# Reading a nanobody interface on 4a-hydroxytetrahydrobiopterin dehydratase

The surface this nanobody covers is mostly helical, with acidic side chains set among aromatic rings and loops at its margins. It belongs to 4a-hydroxytetrahydrobiopterin dehydratase from Bacillaceae. All structures and outcomes here come from computation, with no experimental measurement.

Target sequence: MSDKHKTEDQYEMVPLSQKKLDEALKQSPEWQKVSEQWIAREYKFDNYLDGVYFAKEIGEYAEERQHHPSIKIDYKKVTIKISSWRAKGITELDIEMIKDFDSIYEQ

Starting nanobody: EVQLVESGGGLVQPGGSLTLSCAASGFDLSIRTIAWYRQAPGKKRELVAGIEGLGSTYYDDSVKGRFTISRDNAKNSVYLQMNSLRAEDTAVYYCARRRYAYSSGSGMVWGQGTLVTVSS

Computed backbone of the complex, before any changes:
């Protein structure tokens, strides 16, 4: 489904400073910086198919937002890694999306 | 908002039949495991039946052969057909969905429940 680019605001074009990123991640403590430009989280599951279905829901959400993370499925573990590639860093959009990823996992 | 809403409960005689419905909103139930639980007064909530995202079903031994769980993806709903009802089936029936989150305790999204009374 084509994204409505009018909802793509300046989140994607303005990277957070490392200090601001550290502060934002206090609200999403399971997420870790894995480089200057990328943050990631591992999600664990009781069974394999829950991880696959979770990945499907994450993918659908990302398509709606027209902003796509890396999704890796390793048996009962799903690793999500995200960056705003065009901003060469982490933006407010990334911070918003990881909260929604966590919500999908916890709902 | 994620919600499950049960309906279809009522008073029925022993040997009778009843169909319970569970309508889901805020998520796609076709890829989630949905289960029915029941709770009689003063007793713990117990599993009755479930249906997995791939369509596999499972049942508690006490209802096997009498109850049938099914799913209608177009209506985003799950059903429990209850046949040959007995007095011991009297309970509040709850529809529930397992959360993805890993935990030693099961995290569930619950509906409000629908009362089934089996009595002469």
């Amino acid at each position: 489904m084509s994204d409505k680019h009018k909802t793509e605001d300046q989140y994607e074009m303005v990277p957070l400073s490392q200090k601001k990123l550290d502060e934002a991640l206090k609200q999403s403590p399971e997420w870790q910086k894995v480089s200057e430009q990328w943050i990631a989280r591992e999600y664990k599951f009781d069974n394999y198919l829950d991880g696959v279905y979770f990945a499907k829901e994450i993918g659908e959400y990302a398509e709606e937002r027209q902003h796509h993370p890396s999704i890796k499925i390793d048996y009962k573990k799903v690793t999500i890694k995200i960056s705003s590639w065009r901003a060469k860093g982490i933006t407010e959009l990334d911070i918003e999306m990881i909260k929604d990823f966590d919500s999908i996992y916890e709902q | 908002e994620v919600q499950l809403v049960e309906s279809g409960g009522g008073l029925v005689q022993p040997g009778g039949s009843l169909t319970l419905s569970c309508a889901a909103s805020g998520f796609d139930l076709s890829i989630r495991t949905i289960a029915w639980y029941r709770q009689a007064p003063g007793k713990k909530r117990e599993l009755v039946a479930g249906i997995e995202g791939l369509g596999s079903t499972y049942y508690d031994d006490s209802v096997k052969g009498r109850f049938t769980i099914s799913r209608d993806n177009a209506k985003n709903s799950v059903y429990l057909q209850m046949n040959s009802l007995r007095a011991e089936d009297t309970a509040v029936y709850y529809c529930a969905r397992r959360r993805y989150a890993y935990s030693s305790g099961s995290g569930m999204v619950w509906g409000q429940g629908t009362l089934v009374t089996v009595s002469s």

Each candidate is made from the running best, initially the starting design, and compared with it. Numbering is sequential along each chain, and residues belong to the binder unless marked as the target's.

## CDR1 and CDR3 on the helices and their margins

Problem: What does Ile31Trp do in CDR1?

Solution: It is predicted to be damaging. Ile31 rests against target Tyr53 and Glu57, whereas the tryptophan variant cannot be placed reliably. The large ring may fit poorly against this helix.

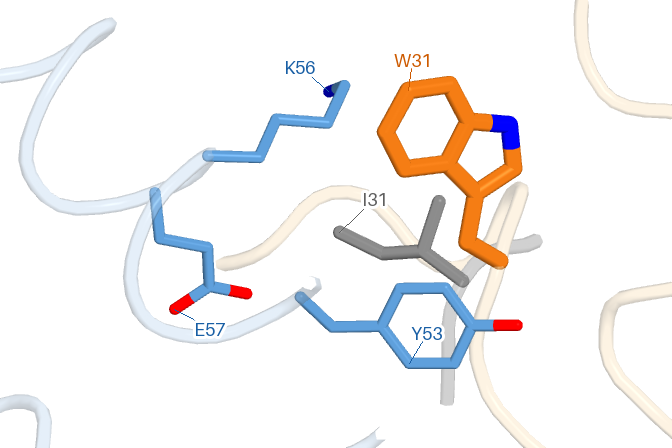
Ile31Trp beside target Tyr53, Lys56 and Glu57, with the old side chain gray, the new one orange and target residues blue. Each close-up shows one of several predicted models, with close polar atoms joined by dashes; the discussion ignores those that don't recur across predictions.

Problem: How does Arg98Ser+Arg99Asn fare in CDR3?

Solution: It is expected to reduce affinity greatly. Arg98 forms a salt bridge with target Asp50, and Arg99 hydrogen-bonds to the backbone of target Glu106. Without them no dependable complex emerges, perhaps because this acidic surface favors positive charge.

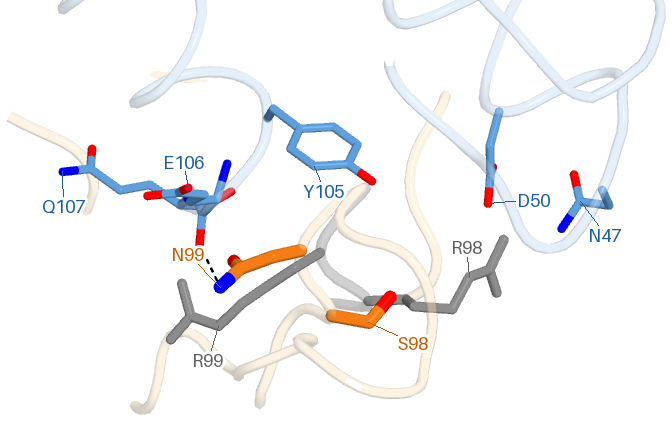
Arg98Ser+Arg99Asn near target Asp50, Glu106 and Gln107.

Problem: What follows from Arg99Lys+Tyr102Asp?

Solution: The pair is predicted to be tolerated, leaving the running best unchanged. Lys99 still touches target Gln107 but lacks the bond to target Glu106. Asp102 gives up tyrosine's packing against target Lys44, Phe45 and Asp46, and puts a like charge beside that aspartate. These losses do not explain the even result.

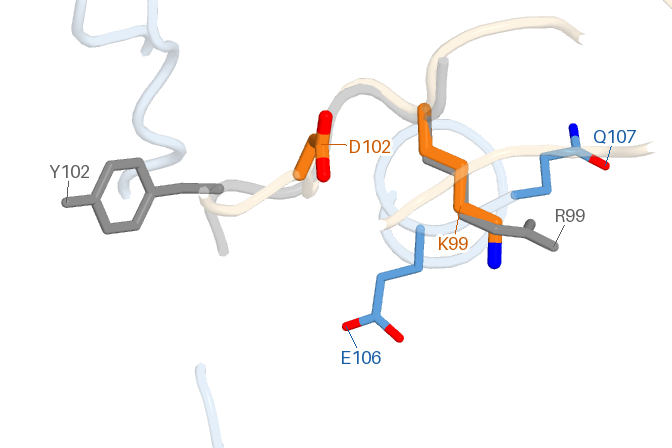
Arg99Lys+Tyr102Asp with target Glu106 and Gln107, the old binder overlaid on the new pose.

## CDR2 and its neighboring loops

Problem: Ile31Tyr+Leu54Asn+Ala101Ser alters every CDR. How does it compare?

Solution: It is inferior by the score. In the running best, Ile31 meets the helix, Leu54 lies against target Leu49, and Ala101 pairs its backbone with target Tyr105. The variant's placement is uncertain, and no single substitution can be blamed.

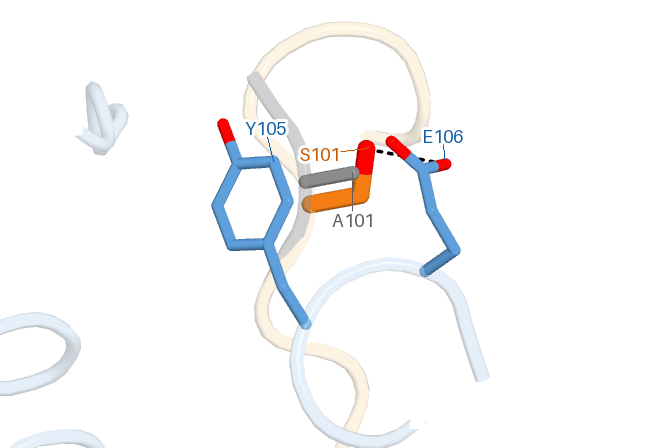
Ala101Ser beside target Tyr105 and Glu106.

Problem: What about Ile31Val+Leu54Asp?

Solution: This is computed to be strongly unfavorable, with no trustworthy pose. Valine shortens the side chain facing target Tyr53, while aspartate brings charge to a nonpolar contact with target Leu49. Either could contribute.

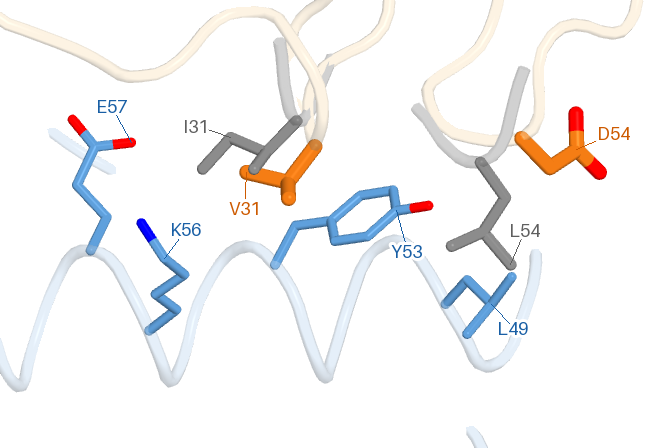
Ile31Val+Leu54Asp near target Leu49, Tyr53 and Glu57.

Problem: Where does Leu54Ile+Tyr102Pro stand?

Solution: It scores about level and is not carried forward. Ile54 only grazes target Leu49 and Tyr53, and Pro102 retains just the packing against target Lys44. Arg32 gains a hydrogen bond to the backbone of target Gln107, which may compensate.

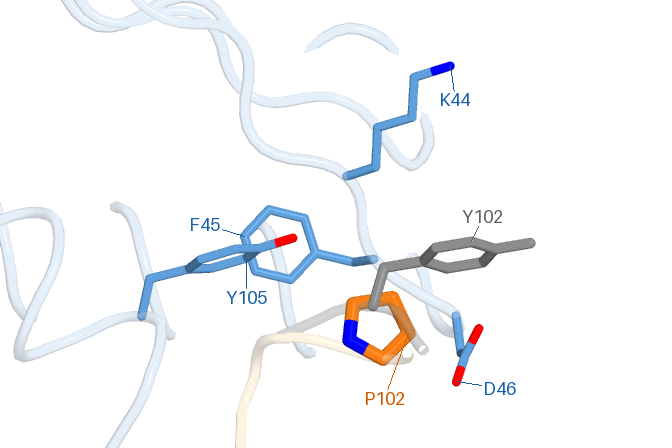
Tyr102Pro beside target Lys44, Phe45, Asp46 and Tyr105.

## CDR3 and the aromatic patch

Problem: What is the effect of Arg99Tyr+Tyr100Ile?

Solution: A large loss of affinity is predicted. Tyr100 nestles among target Phe45, Tyr53, Phe54, Ile104 and Tyr105, and hydrogen-bonds to target Glu57. The variant finds no convincing placement. Isoleucine offers neither ring nor hydroxyl, a plausible cause, although Arg99 is lost too.

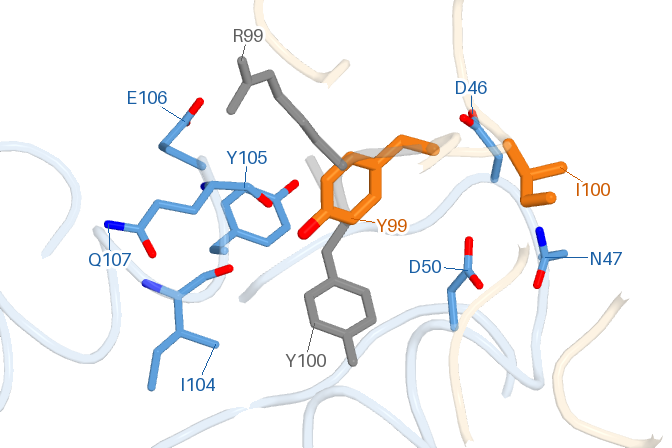
Arg99Tyr+Tyr100Ile overlaid on the earlier pose, near target Asp50, Ile104, Tyr105 and Glu106.

Problem: How does Glu52Asp+Tyr102Ser+Ser106Gly turn out?

Solution: It is predicted to be advantageous and becomes the running best. Ser102 keeps the backbone hydrogen bond to target Tyr105 but loses the ring's packing, and Arg99 stops packing against target Glu106. Positions 52 and 106 have no persistent target contact before or after, so the contacts leave the gain unexplained.

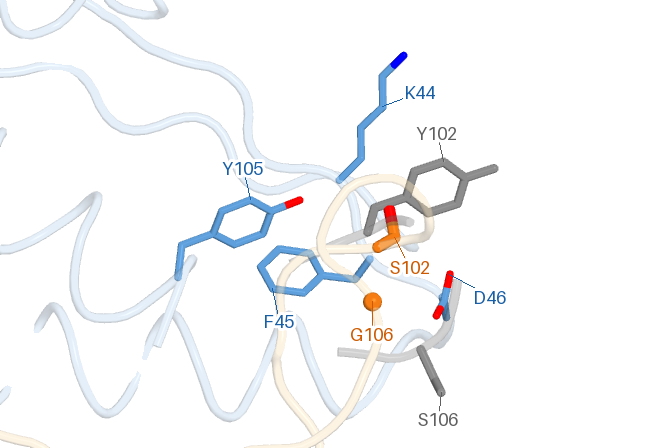
Tyr102Ser+Ser106Gly with target Lys44, Phe45, Asp46 and Tyr105.

Problem: What happens with Arg98Asp+Tyr100Phe+Ala101Trp?

Solution: It is far inferior by the score, and its pose is unresolved. The substitutions reverse the charge facing target Asp50, remove the hydroxyl available to target Glu57, and add bulk beside target Tyr105. Each is a possible cause.

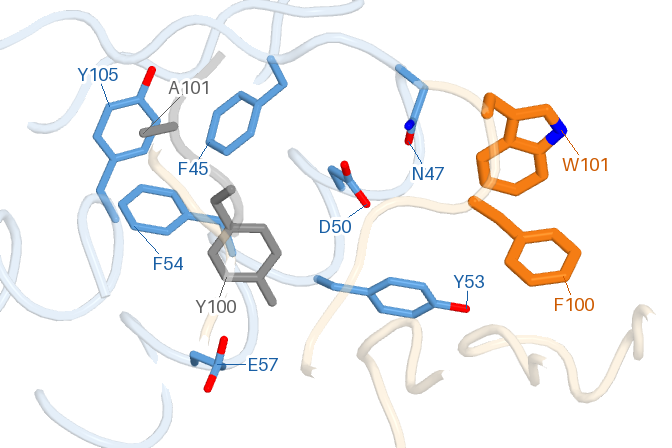
Tyr100Phe+Ala101Trp overlaid on the earlier pose, among target Phe45, Tyr53, Phe54, Glu57 and Tyr105.

## CDR1 and its charged partners

Problem: What does Asp28Tyr do alone?

Solution: It is expected to enhance affinity and is carried forward. Asp28 forms a salt bridge with target Lys56, while Tyr28 has no lasting partner. The binder shifts: Ile31 leaves target Tyr53 and Glu57 for target Tyr61 and Ile104, Arg32 also reaches target Ile104, and Leu54 leaves target Leu49. The benefit probably comes from this reseating.

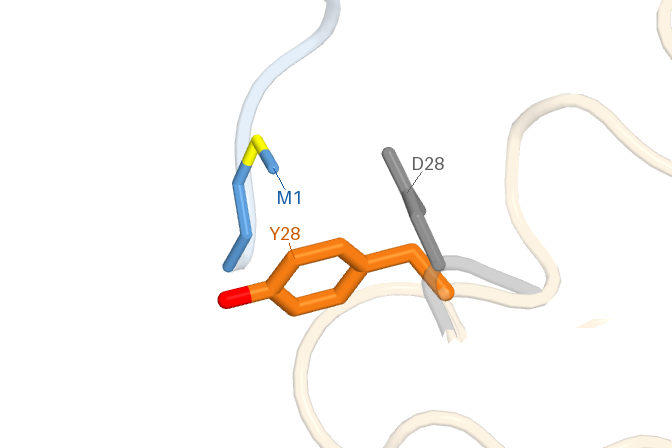
Asp28Tyr with target Met1, the old binder overlaid on the new pose.

Problem: How does Arg32Phe compare?

Solution: It is computed to be unfavorable. Phenylalanine preserves the packing against target Ile104 but loses the salt bridge to target Glu57, suggesting that the charge matters here.

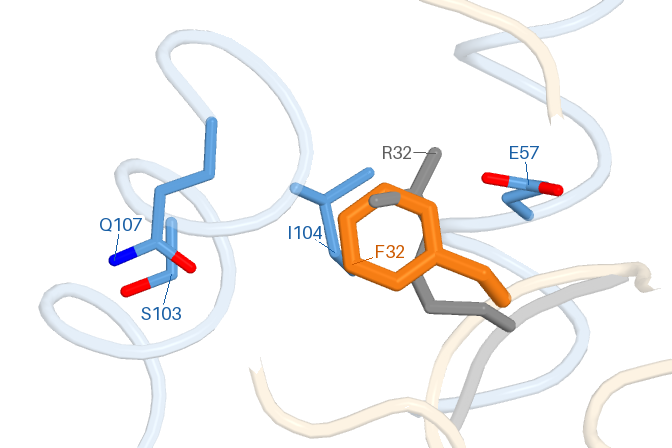
Arg32Phe near target Glu57, Ser103, Ile104 and Gln107.

## The far side of CDR3

Problem: What comes of Gly106His?

Solution: It is predicted to be severely damaging. Neither residue holds a target contact, yet the pose moves. Leu54 loses its packing against target Glu64 and Ser102 its bond to target Tyr105, though Arg98 regains its bridge to target Asp50. Histidine may act indirectly by reshaping the loop.

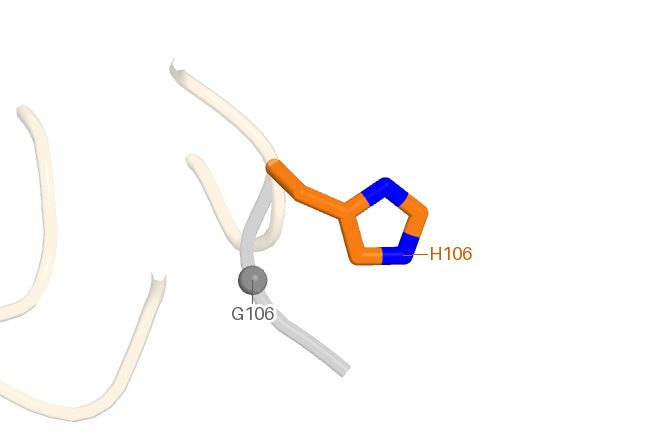
Gly106His, the old binder overlaid on the new pose, with no target residue near enough to draw.

Problem: And Ala101Leu+Gly105Tyr?

Solution: Affinity is expected to fall sharply. Ala101 sits backbone to backbone with target Tyr105, and the binder's Gly105 brushes target Asp46. The enlarged variant cannot be modelled confidently on the target, possibly because of crowding.

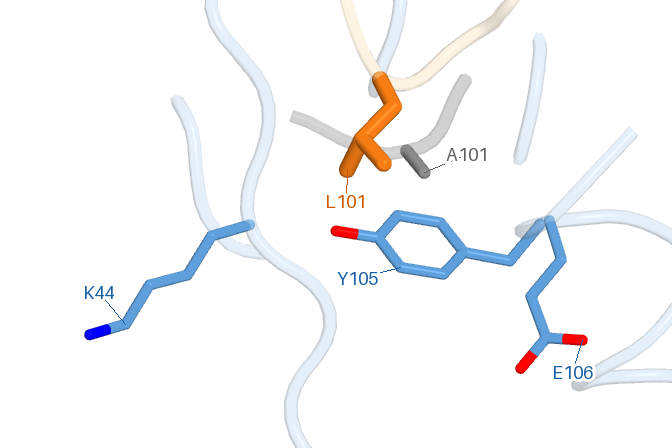
Ala101Leu beside target Lys44, Tyr105 and Glu106.

Problem: Asp52Glu+Ser102Tyr returns both positions to their starting residues. How does it fare?

Solution: It is superior by the score and becomes the running best. Tyr102 again covers target Lys44, Phe45 and Asp46. Glu52 loses the salt bridge that Asp52 now makes with target Lys56, and sits near the like charges of target Glu60 and Glu64. Meanwhile Thr33 gains packing against target Glu57, and Leu54 a backbone hydrogen bond to target Glu64. The added contacts may outweigh the electrostatic cost, but neither substitution is isolated.

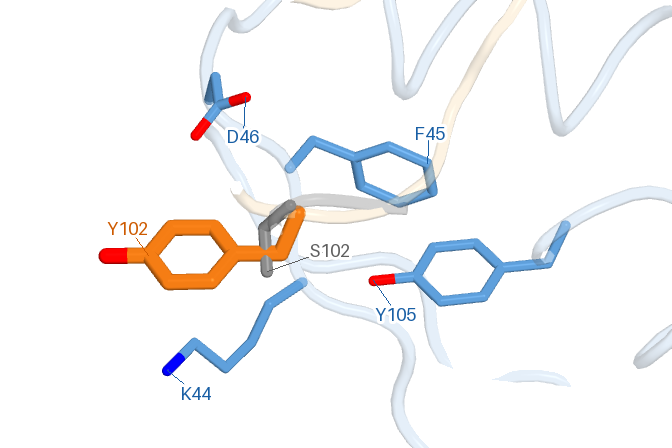
Ser102Tyr beside target Lys44, Phe45, Asp46 and Tyr105.

## CDR2 along the acidic helix

Problem: What does Thr33Ser+Leu54Asn+Ala101Ser yield?

Solution: The combination is computed to be unfavorable. Ser101 keeps alanine's contacts, and Ser33 keeps its hydrogen bonds but loses packing against target Glu57. Asn54 abandons target His5, Glu64 and Arg65 for target Glu60, while Ser103 and Ser104 lose backbone bonds to target Asp46. Looser seating may explain the decline.

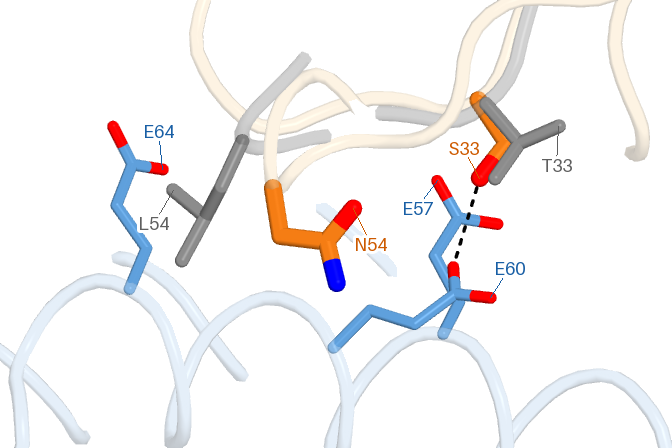
Thr33Ser+Leu54Asn near target Glu57, Glu60 and Glu64, the old binder overlaid on the new pose.

Problem: Where does Ile31Tyr+Leu54Asn+Ser56Gly rank?

Solution: It is expected to reduce affinity. Tyr31 still meets target Tyr61 and Ile104 but loses target His5 and Asp100. Asn54 again moves to target Glu60, and Gly56 loses serine's hydrogen bonds to target Glu64. A weaker hold on target Glu64 is one likely contributor.

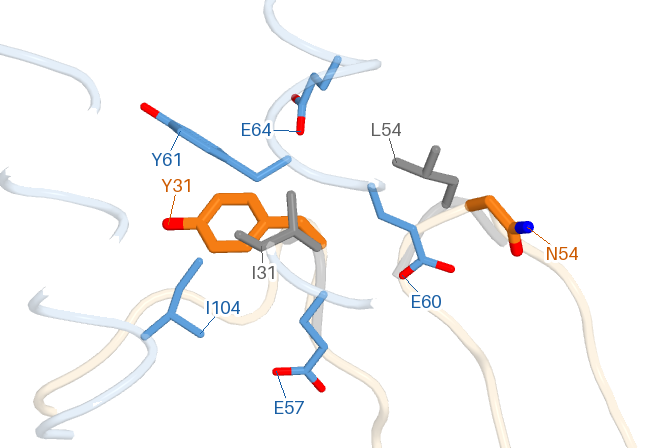
Ile31Tyr+Leu54Asn near target Glu60, Tyr61, Glu64 and Ile104, the old binder overlaid on the new pose.

## The whole interface

The overall best is the candidate made by Asp52Glu+Ser102Tyr, which differs from the start only by Asp28Tyr+Ser106Gly. It is far superior to the start by the score, and its interface is predicted with confidence.

Final sequence: EVQLVESGGGLVQPGGSLTLSCAASGFYLSIRTIAWYRQAPGKKRELVAGIEGLGSTYYDDSVKGRFTISRDNAKNSVYLQMNSLRAEDTAVYYCARRRYAYSSGGGMVWGQGTLVTVSS

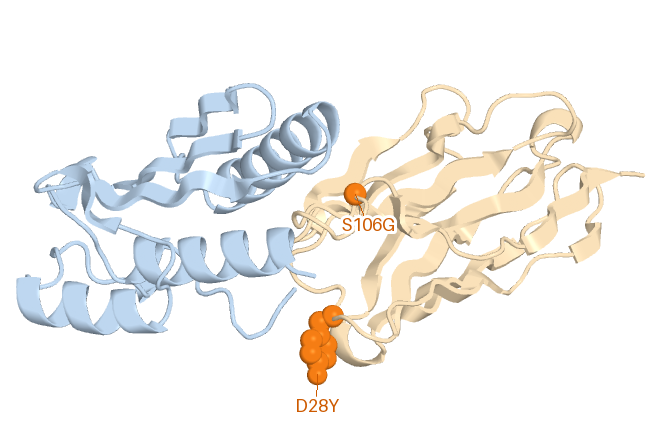
The final complex, target pale blue and binder pale orange, with orange spheres marking side chains that differ from the start.

The predictions favor a CDR3 with Tyr100 in the target's aromatic patch and a small residue at 101 against target Tyr105, although both positions change only alongside others. Position 102 is more permissive, with tyrosine packing most fully. Beyond it, small residues offer backbone hydrogen bonds to target Asp46 and Asp50, and glycine is much preferred to histidine at 106.

Along the helices, they favor tyrosine over aspartate at 28, isoleucine over large rings at 31, and arginine at 32 to pair with target Glu57. Thr33 supplies a hydroxyl for target Glu60, while nonpolar Leu54 and hydrogen-bonding Ser56 engage target Glu64.

The predictions argue against removing the charge at 32 or adding bulk at 106. On the less specific evidence of combined substitutions, they also discourage polar residues at 54, large ones at 101 or 105, and replacing Arg98 or Tyr100.